Researcher: The target is an iron-sulfur cluster assembly protein from Chitinophaga: MATTFTAPLQLTDNAAAVVKQLLQGDVEAPYLRIGVKGGGCSGMGYMLGFDALREDDDLFEIAGIPVIIKKAHGMYLVGLEVDYQDQDDVRGFVFRKPE

The starting binder is a nanobody: EVQLVESGGGVVQPGGSLRLSCAASGFAIRDARMYWYRQAAGIERELIASISFRGIKKYVKSVKGRFTISRDNSENTMYLQMNSLRAEDTGLYYCAKKVKFLFVGPGAKPKTTAYWGQGTLVTVSS

Structure prediction before any mutation:
């Protein structure tokens, strides 16, 4: 069953391009999982990886990428922008919220 | 809940064959890279074969040509066909599913979460 829920987050063109390139390679699964982890002393953090779809996920298409988000995580991801930086001394995914 | 259950282990003579099964629940096996590992007594668990969600199979040198990994998506089950078994193939065989996180929060390191079965014992002896 396909859902058409509004995605809670955005991927920049840079992030989407990196994910698409990674998906062409030797990854664990065809879906990009974006979620939250934390609640300890350092608070909540974001996480990103490749995983299989589970029953407690929502599936979105974001910038041409199949993205899975655990239903319980969705509210914490609203307004998130996922970017990728590739500068001389900094490389990696960057997570930003407006304001 | 992700669960993996191995079966098909047993006692076999050198040169014999066995077929191991890994029944998966909580996800569709077609959507994940799946792994077989084995652990001999006193040795660290070693990767022996994998199959990607695209069907690409990889084997370590010691089993290549003798072992065949496969899966049946309709039964949600992965298999390991083991032919030409040797005494050194004796061990506990595990299947696994992994999630490799590319990023986990500020100040955290990338991490792999692995889901394992209980293992099935293979003994090769005369």
């Amino acid at each position: 069953m396909a859902t058409t829920f509004t995605a809670p987050l955005q991927l920049t063109d840079n992030a989407a391009a990196v994910v698409k390139q990674l998906l062409q390679g030797d990854v664990e699964a065809p879906y990009l999982r974006i979620g939250v982890k934390g609640g300890g002393c350092s608070g909540m953090g974001y996480m990103l990886g490749f995983d299989a779809l589970r029953e407690d996920d929502d599936l979105f298409e974001i910038a041409g990428i199949p993205v899975i988000i655990k239903k319980a995580h969705g509210m914490y991801l609203v307004g998130l922008e996922v970017d990728y930086q590739d500068q001389d001394d900094v490389r990696g995914f960057v997570f930003r919220k407006p304001e | 809940e992700v669960q993996l259950v191995e079966s098909g282990g047993g006692v076999v003579q050198p040169g014999g064959s066995l077929r191991l099964s890994c029944a998966a629940s909580g996800f569709a096996i077609r959507d994940a890279r799946m792994y077989w590992y084995r652990q001999a007594a006193g040795i660290e668990r070693e990767l022996i074969a994998s199959i990607s969600f695209r069907g690409i199979k990889k084997y370590v040198k010691s089993v290549k040509g003798r072992f065949t990994i496969s899966r049946d998506n309709s039964e949600n089950t992965m298999y390991l066909q083991m032919n030409s078994l040797r005494a050194e193939d004796t061990g506990l065989y595990y299947c696994a599913k992994k999630v490799k996180f590319l990023f986990v929060g500020p100040g955290a390191k990338p991490k792999t979460t692995a889901y394992w079965g209980q293992g099935t014992l293979v003994t090769v002896s005369s």

Where do they meet, numbering each chain sequentially rather than by an antibody scheme?

Modeller: Every structure and binding effect here is computed, not measured. The binder's CDR1 and CDR2 face a target loop running from G25 to P30, which includes the acidic D26 and E28. CDR3 follows the target strand from Y46 to D51 and reaches target F93 and F95.

Researcher: Binder R33 forms a salt bridge with target D26 and lies against target E28, bonding to its backbone. Binder G105 pairs with the backbone of target Y46. What does R33H/G105M do to binding?

Modeller: It is predicted to impair binding severely. Histidine keeps the contacts with target E28 but loses the salt bridge, methionine only grazes target G45 and Y46, and binder Y35 stops resting against E28. Either edit could be responsible. The start remains the current lead.

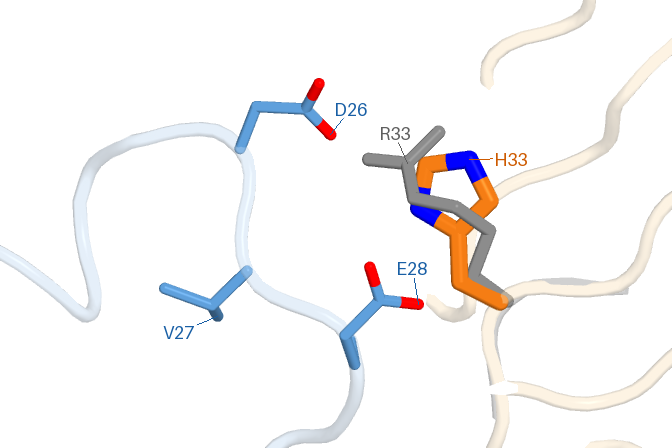
R33H beside target D26, V27 and E28, with the old side chain gray, the new one orange and target residues blue. Dashes in these pictures mark polar contacts in a single prediction; the discussion ignores those that don't recur across predictions.

Researcher: Binder F53, in CDR2, covers target V27 through P30. Does F53W help or hurt?

Modeller: Neither, by prediction. Tryptophan gains a hydrogen bond to the backbone of target V27 but gives up packing with E28, perhaps an even trade. F53 stays.

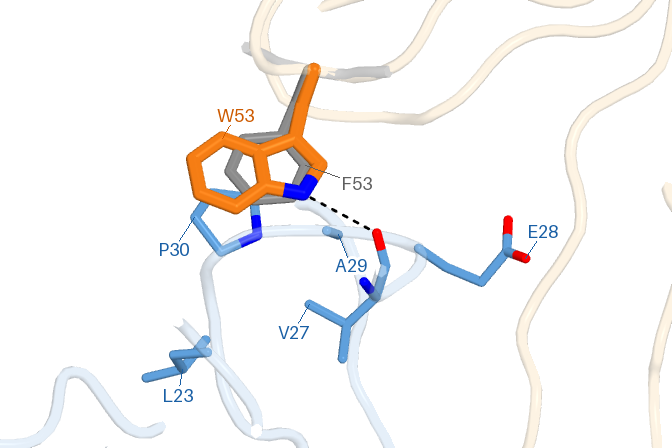
F53W with target L23 and V27 through P30.

Researcher: In CDR3, F103 bonds to the backbone of target L48 and leans on target F95. How would you classify F103V?

Modeller: As affinity-enhancing in the model, so it becomes the current lead. Valine makes only glancing contact with target K37, Y46 and M47, which doesn't explain the gain.

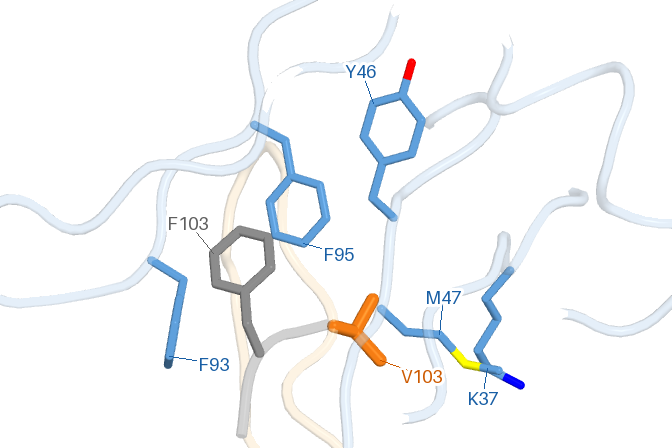
F103V with target K37, Y46, M47, F93 and F95.

Researcher: Binder F101 now rests against target R33, M47, L48 and G49. How does F101W affect the favourability of binding?

Modeller: Predicted favourability goes up, and F101W joins F103V in the current lead. Tryptophan meets the same residues, and its larger ring may cover them more fully. That apparently outweighs a lost backbone hydrogen bond between binder V104 and target Y46.

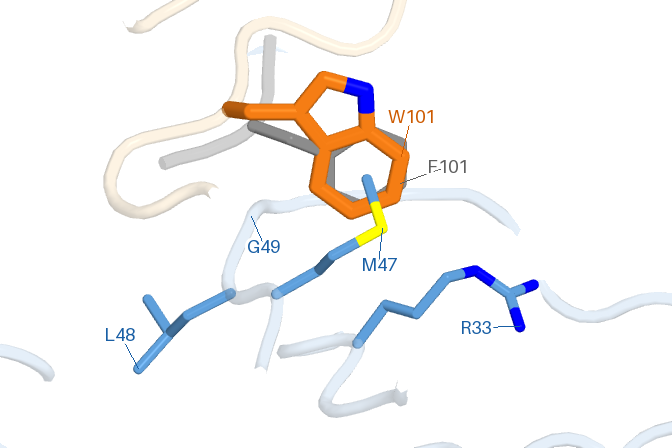
F101W with target R33, M47, L48 and G49.

Researcher: Binder R33 still holds target D26 and E28, and binder G105 the backbone of target Y46. Explain what R33I/G105E does.

Modeller: It greatly impairs computed binding and is dropped. Isoleucine keeps the contacts with target E28 but cannot pair with D26, and the glutamate finds no lasting partner. Binder K58 and K100 also lose their salt bridges, and binder R54 its bond to target G25, despite new contacts from binder K98 and K100. Removing a positive charge beside an acidic loop is a plausible cause, though the edits aren't separated.

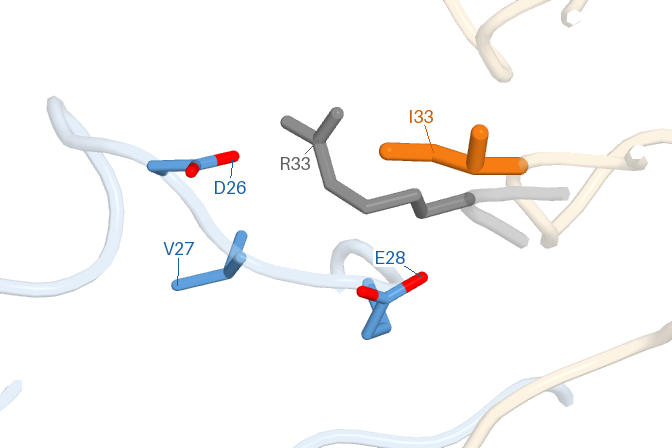
R33I with target D26, V27 and E28.

Researcher: Does F53K, replacing the binder ring that lies over target V27 through P30, help or hurt?

Modeller: It hurts predicted binding badly, so F53 stays. Lysine reaches only target A29 and P30, while binder R54 loses its bonds to target L23 and G25, and binder K58 its bridge to target D26. The ring probably seats CDR2 so that its neighbours can make those bonds.

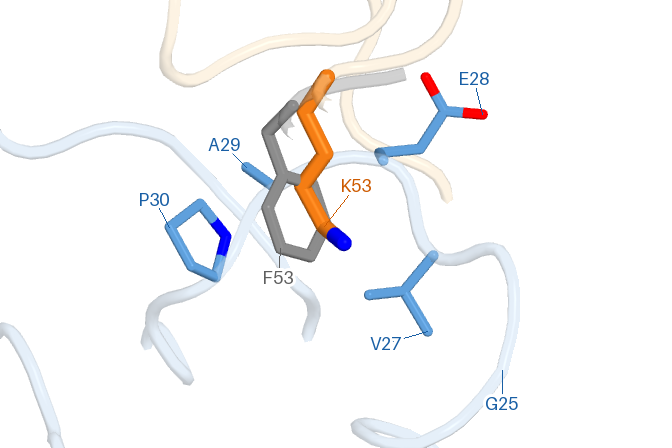
F53K with target G25 and V27 through P30.

Researcher: In the current lead, V103 bonds to the backbone of target L48 and touches target F95, while binder K111 has no regular partner. Classify V103I/K111W.

Modeller: Neutral for predicted affinity, and not kept. Isoleucine just brushes target F93, tryptophan lies against target K37, and binder D31 picks up target P30. The gains and losses may cancel, or may all be minor.

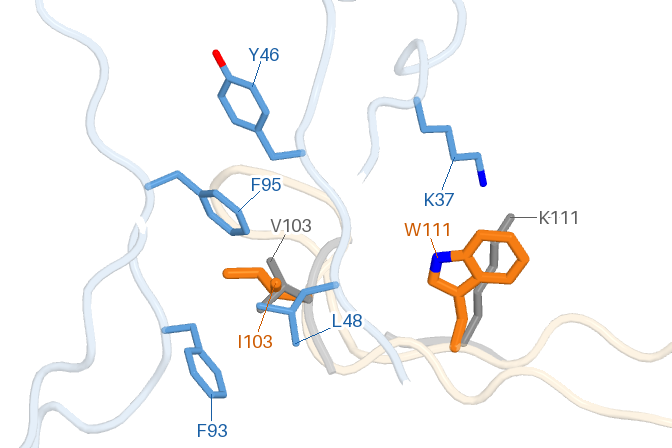
V103I/K111W with target K37, Y46, L48, F93 and F95.

Researcher: Binder K100 lies against target E28 and forms a salt bridge with it. How does K100L/V103G, which also removes the valine by target L48 and F95, affect favourability?

Modeller: It is essentially unaffected in the model, so the current lead stands. Leucine still touches target E28 and bonds to the backbone of F50, while glycine skims target L48 and F93. New packing by binder K98, L102 and V104 may offset the lost bridge.

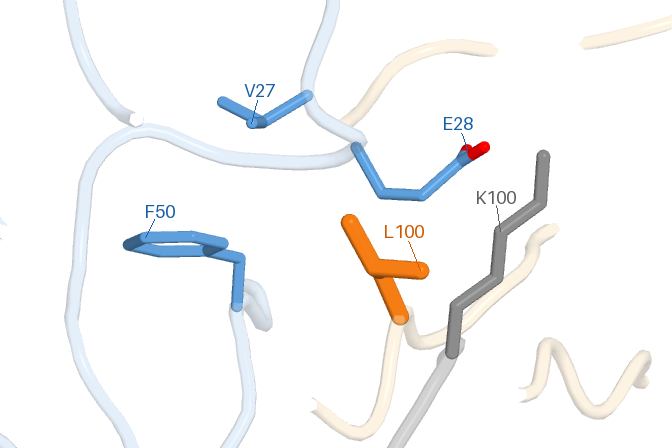
K100L with target V27, E28 and F50.

Researcher: Binder P106 only grazes target M44 and G45. What does P106E do?

Modeller: It leaves predicted binding unchanged and isn't adopted. Glutamate makes no lasting contact, and the proline probably has little to lose.

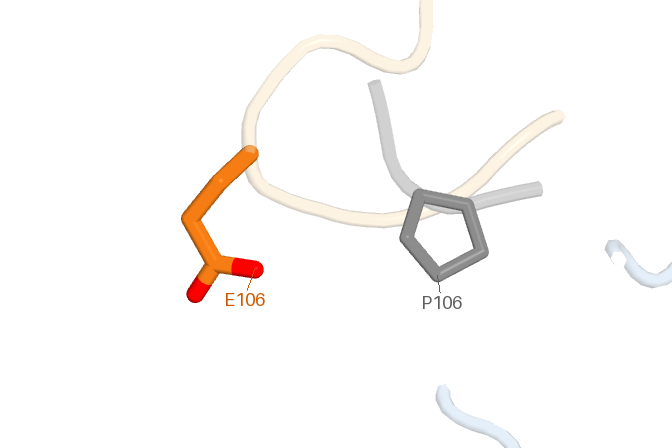
P106E, with the old binder laid onto the new pose and no target residue near enough to draw.

Researcher: Does G105N alone help or hurt, given that glycine's backbone bond to target Y46?

Modeller: Neither is expected, and G105 stays. Asparagine keeps only faint contact with target Y46, so the bond seems dispensable. That points toward binder R33 as the cause of the earlier paired losses, although methionine or glutamate at 105 could behave differently.

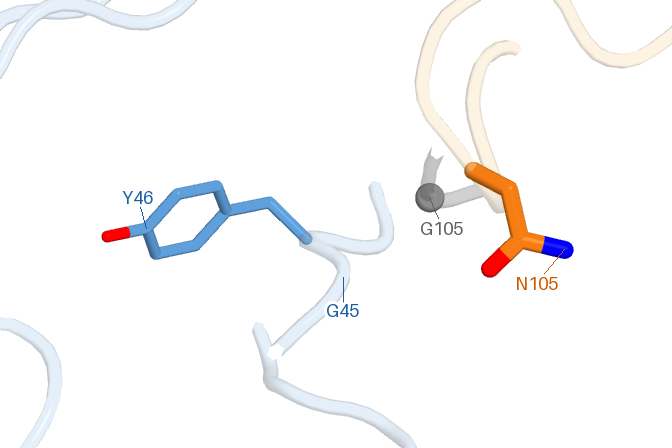
G105N with target G45 and Y46.

Researcher: Binder K111 holds on to nothing in the target. How would you classify the charge reversal K111E?

Modeller: Neutral for computed affinity, so it isn't carried forward. Glutamate does form a salt bridge with target K37, but such a pair may only repay the cost of shedding water.

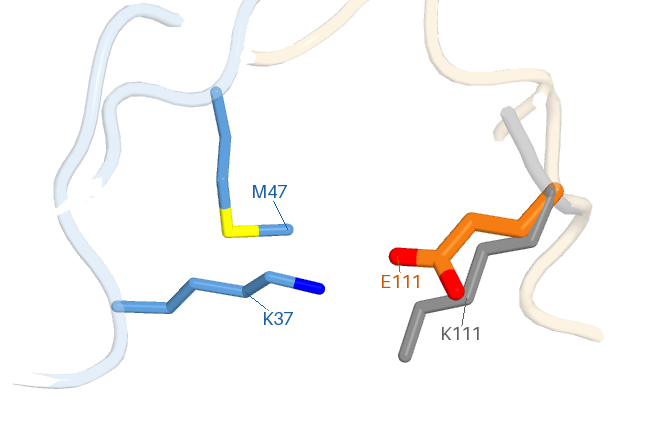
K111E with target K37 and M47.

Researcher: How does favourability respond to V103G by itself, removing the valine that meets target L48 and F95?

Modeller: It is predicted to hold level, and valine stays. Glycine loses both contacts and merely brushes target F93, suggesting that this side chain supplies little of the interface.

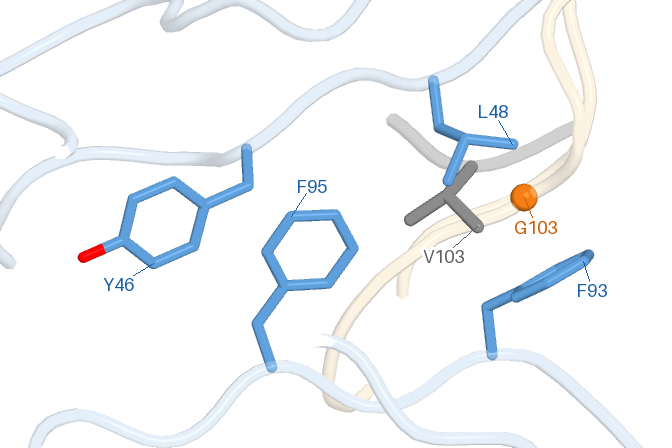
V103G with target Y46, L48, F93 and F95.

Researcher: Binder W101 spans target R33, M47, L48 and G49. Explain the effect of W101Y.

Modeller: It impairs modelled binding, so tryptophan stays. Tyrosine retains only target M47, although binder V104 regains its backbone bond to target Y46. With phenylalanine also behind tryptophan, this patch seems to reward a broad ring.

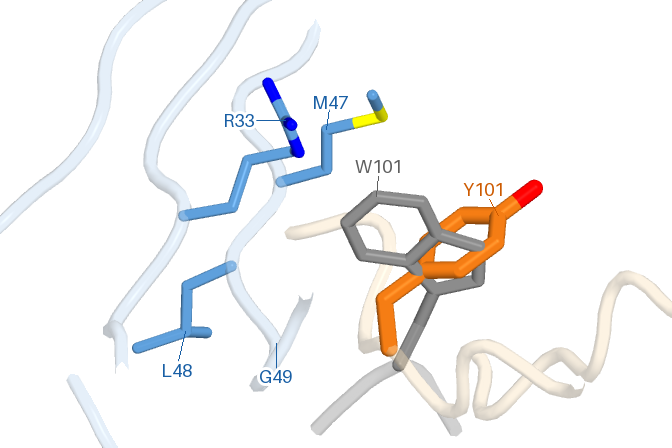
W101Y with target R33, M47, L48 and G49.

Researcher: Binder A28, in CDR1, makes no consistent contact. Does A28P help or hurt?

Modeller: Neither, in the prediction, and it is set aside. Proline grazes target A52 and L53, and binder D31 gains target P30, contacts probably too peripheral to matter.

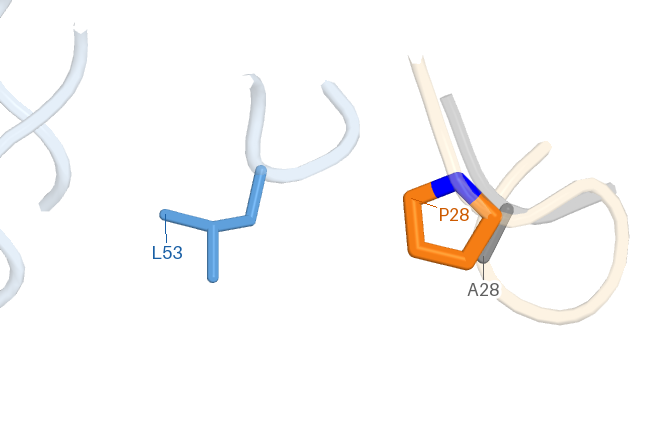
A28P with target L53.

Researcher: Binder V104 lightly touches target Y46. Classify the V104I candidate.

Modeller: Neutral for expected affinity, so V104 remains. Isoleucine settles against target M47, and binder D31 again meets target P30, but the extra packing seems to add little.

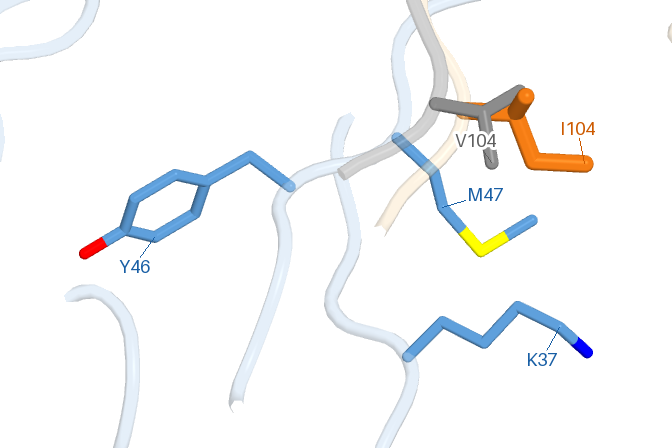
V104I with target K37, Y46 and M47.

Researcher: Binder R54, in CDR2, hydrogen-bonds to the backbone of target L23 and G25. What happens to favourability with R54G?

Modeller: It goes down in the model, and arginine stays. Glycine has no lasting contact. The likely cost is the lost bonding to carbonyls where the target helix ends, perhaps along with a floppier CDR2.

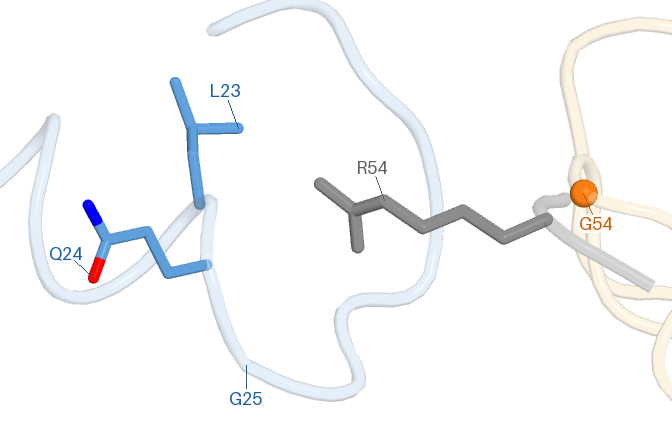
R54G with target L23, Q24 and G25.

Researcher: Binder A32 skims target E28 and A52, and binder G105 bonds to target Y46. What does A32Q/G105L do?

Modeller: It leaves computed binding about the same and isn't kept. Glutamine hydrogen-bonds to the backbones of target E28 and A52, while leucine loses the Y46 bond and only grazes target G45 and Y46. Binder D31 shifts from target A52 to P30. The new bonds may simply replace bonds to water.

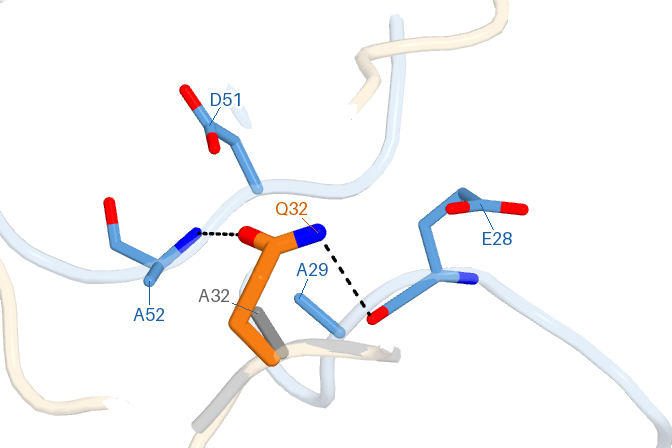
A32Q with target E28, A29, D51 and A52.

Researcher: Binder F53 covers target V27 through P30, and binder V103 meets target L48 and F95. Does F53Y/V103P help or hurt?

Modeller: It helps predicted binding and becomes the current lead. Tyrosine covers the same loop residues, proline just brushes target F93, and binder L102 gains contact with target L22. Proline may stiffen CDR3 in a useful shape, but neither edit appears alone, so neither can take the credit.

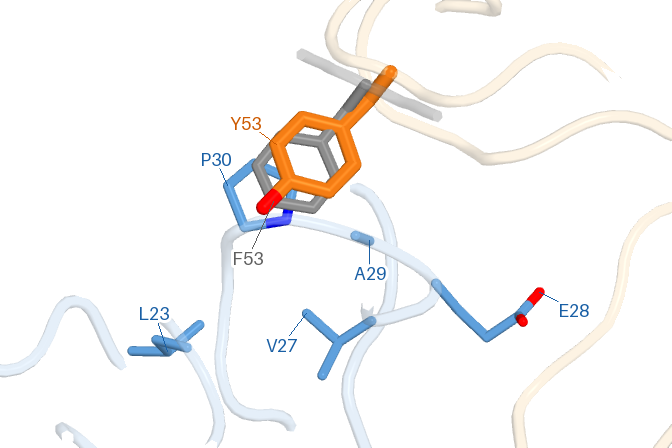
F53Y with target L23 and V27 through P30.

Researcher: Which candidate is best overall?

Modeller: That one, which carries F53Y/F101W/F103P relative to the start and is predicted to bind far better. Its interface is modelled with confidence, with binder V104 now against target L48, F93 and F95, and binder G105 bonded to the backbone of target F93. Its sequence is: EVQLVESGGGVVQPGGSLRLSCAASGFAIRDARMYWYRQAAGIERELIASISYRGIKKYVKSVKGRFTISRDNSENTMYLQMNSLRAEDTGLYYCAKKVKWLPVGPGAKPKTTAYWGQGTLVTVSS

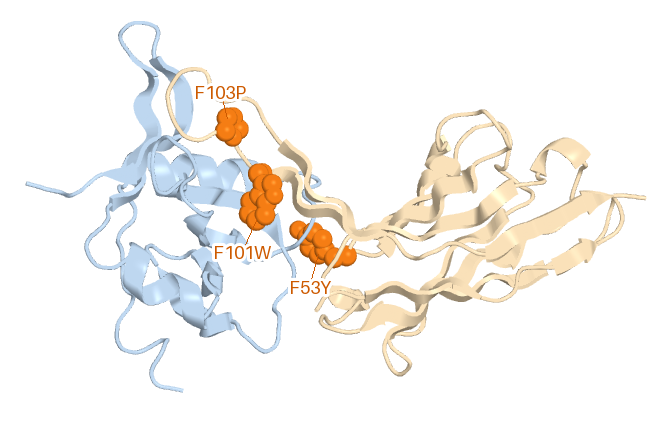
The whole final complex, with the target pale blue, the binder pale orange and side chains that differ from the start as orange spheres.

Researcher: So what does this target want from a binder?

Modeller: At the acidic loop, the predictions favor an aromatic ring at binder position 53, arginine at 54 to bond with the target backbone, and probably arginine at 33, which joins binder K58 in pairing with target D26. Along the strand, they favor tryptophan at binder 101, beside an L102 that pairs with the backbone of target L48. Binder 103 does better with valine than phenylalanine, accepts glycine, and is proline in the best candidate.

They argue against lysine at binder 53, glycine at 54, a smaller ring at 101 and, less certainly, replacing binder R33. Extra contacts from binder 28, 32, 104 or 111, even a new salt bridge, bring no predicted gain in the candidates that edit those positions.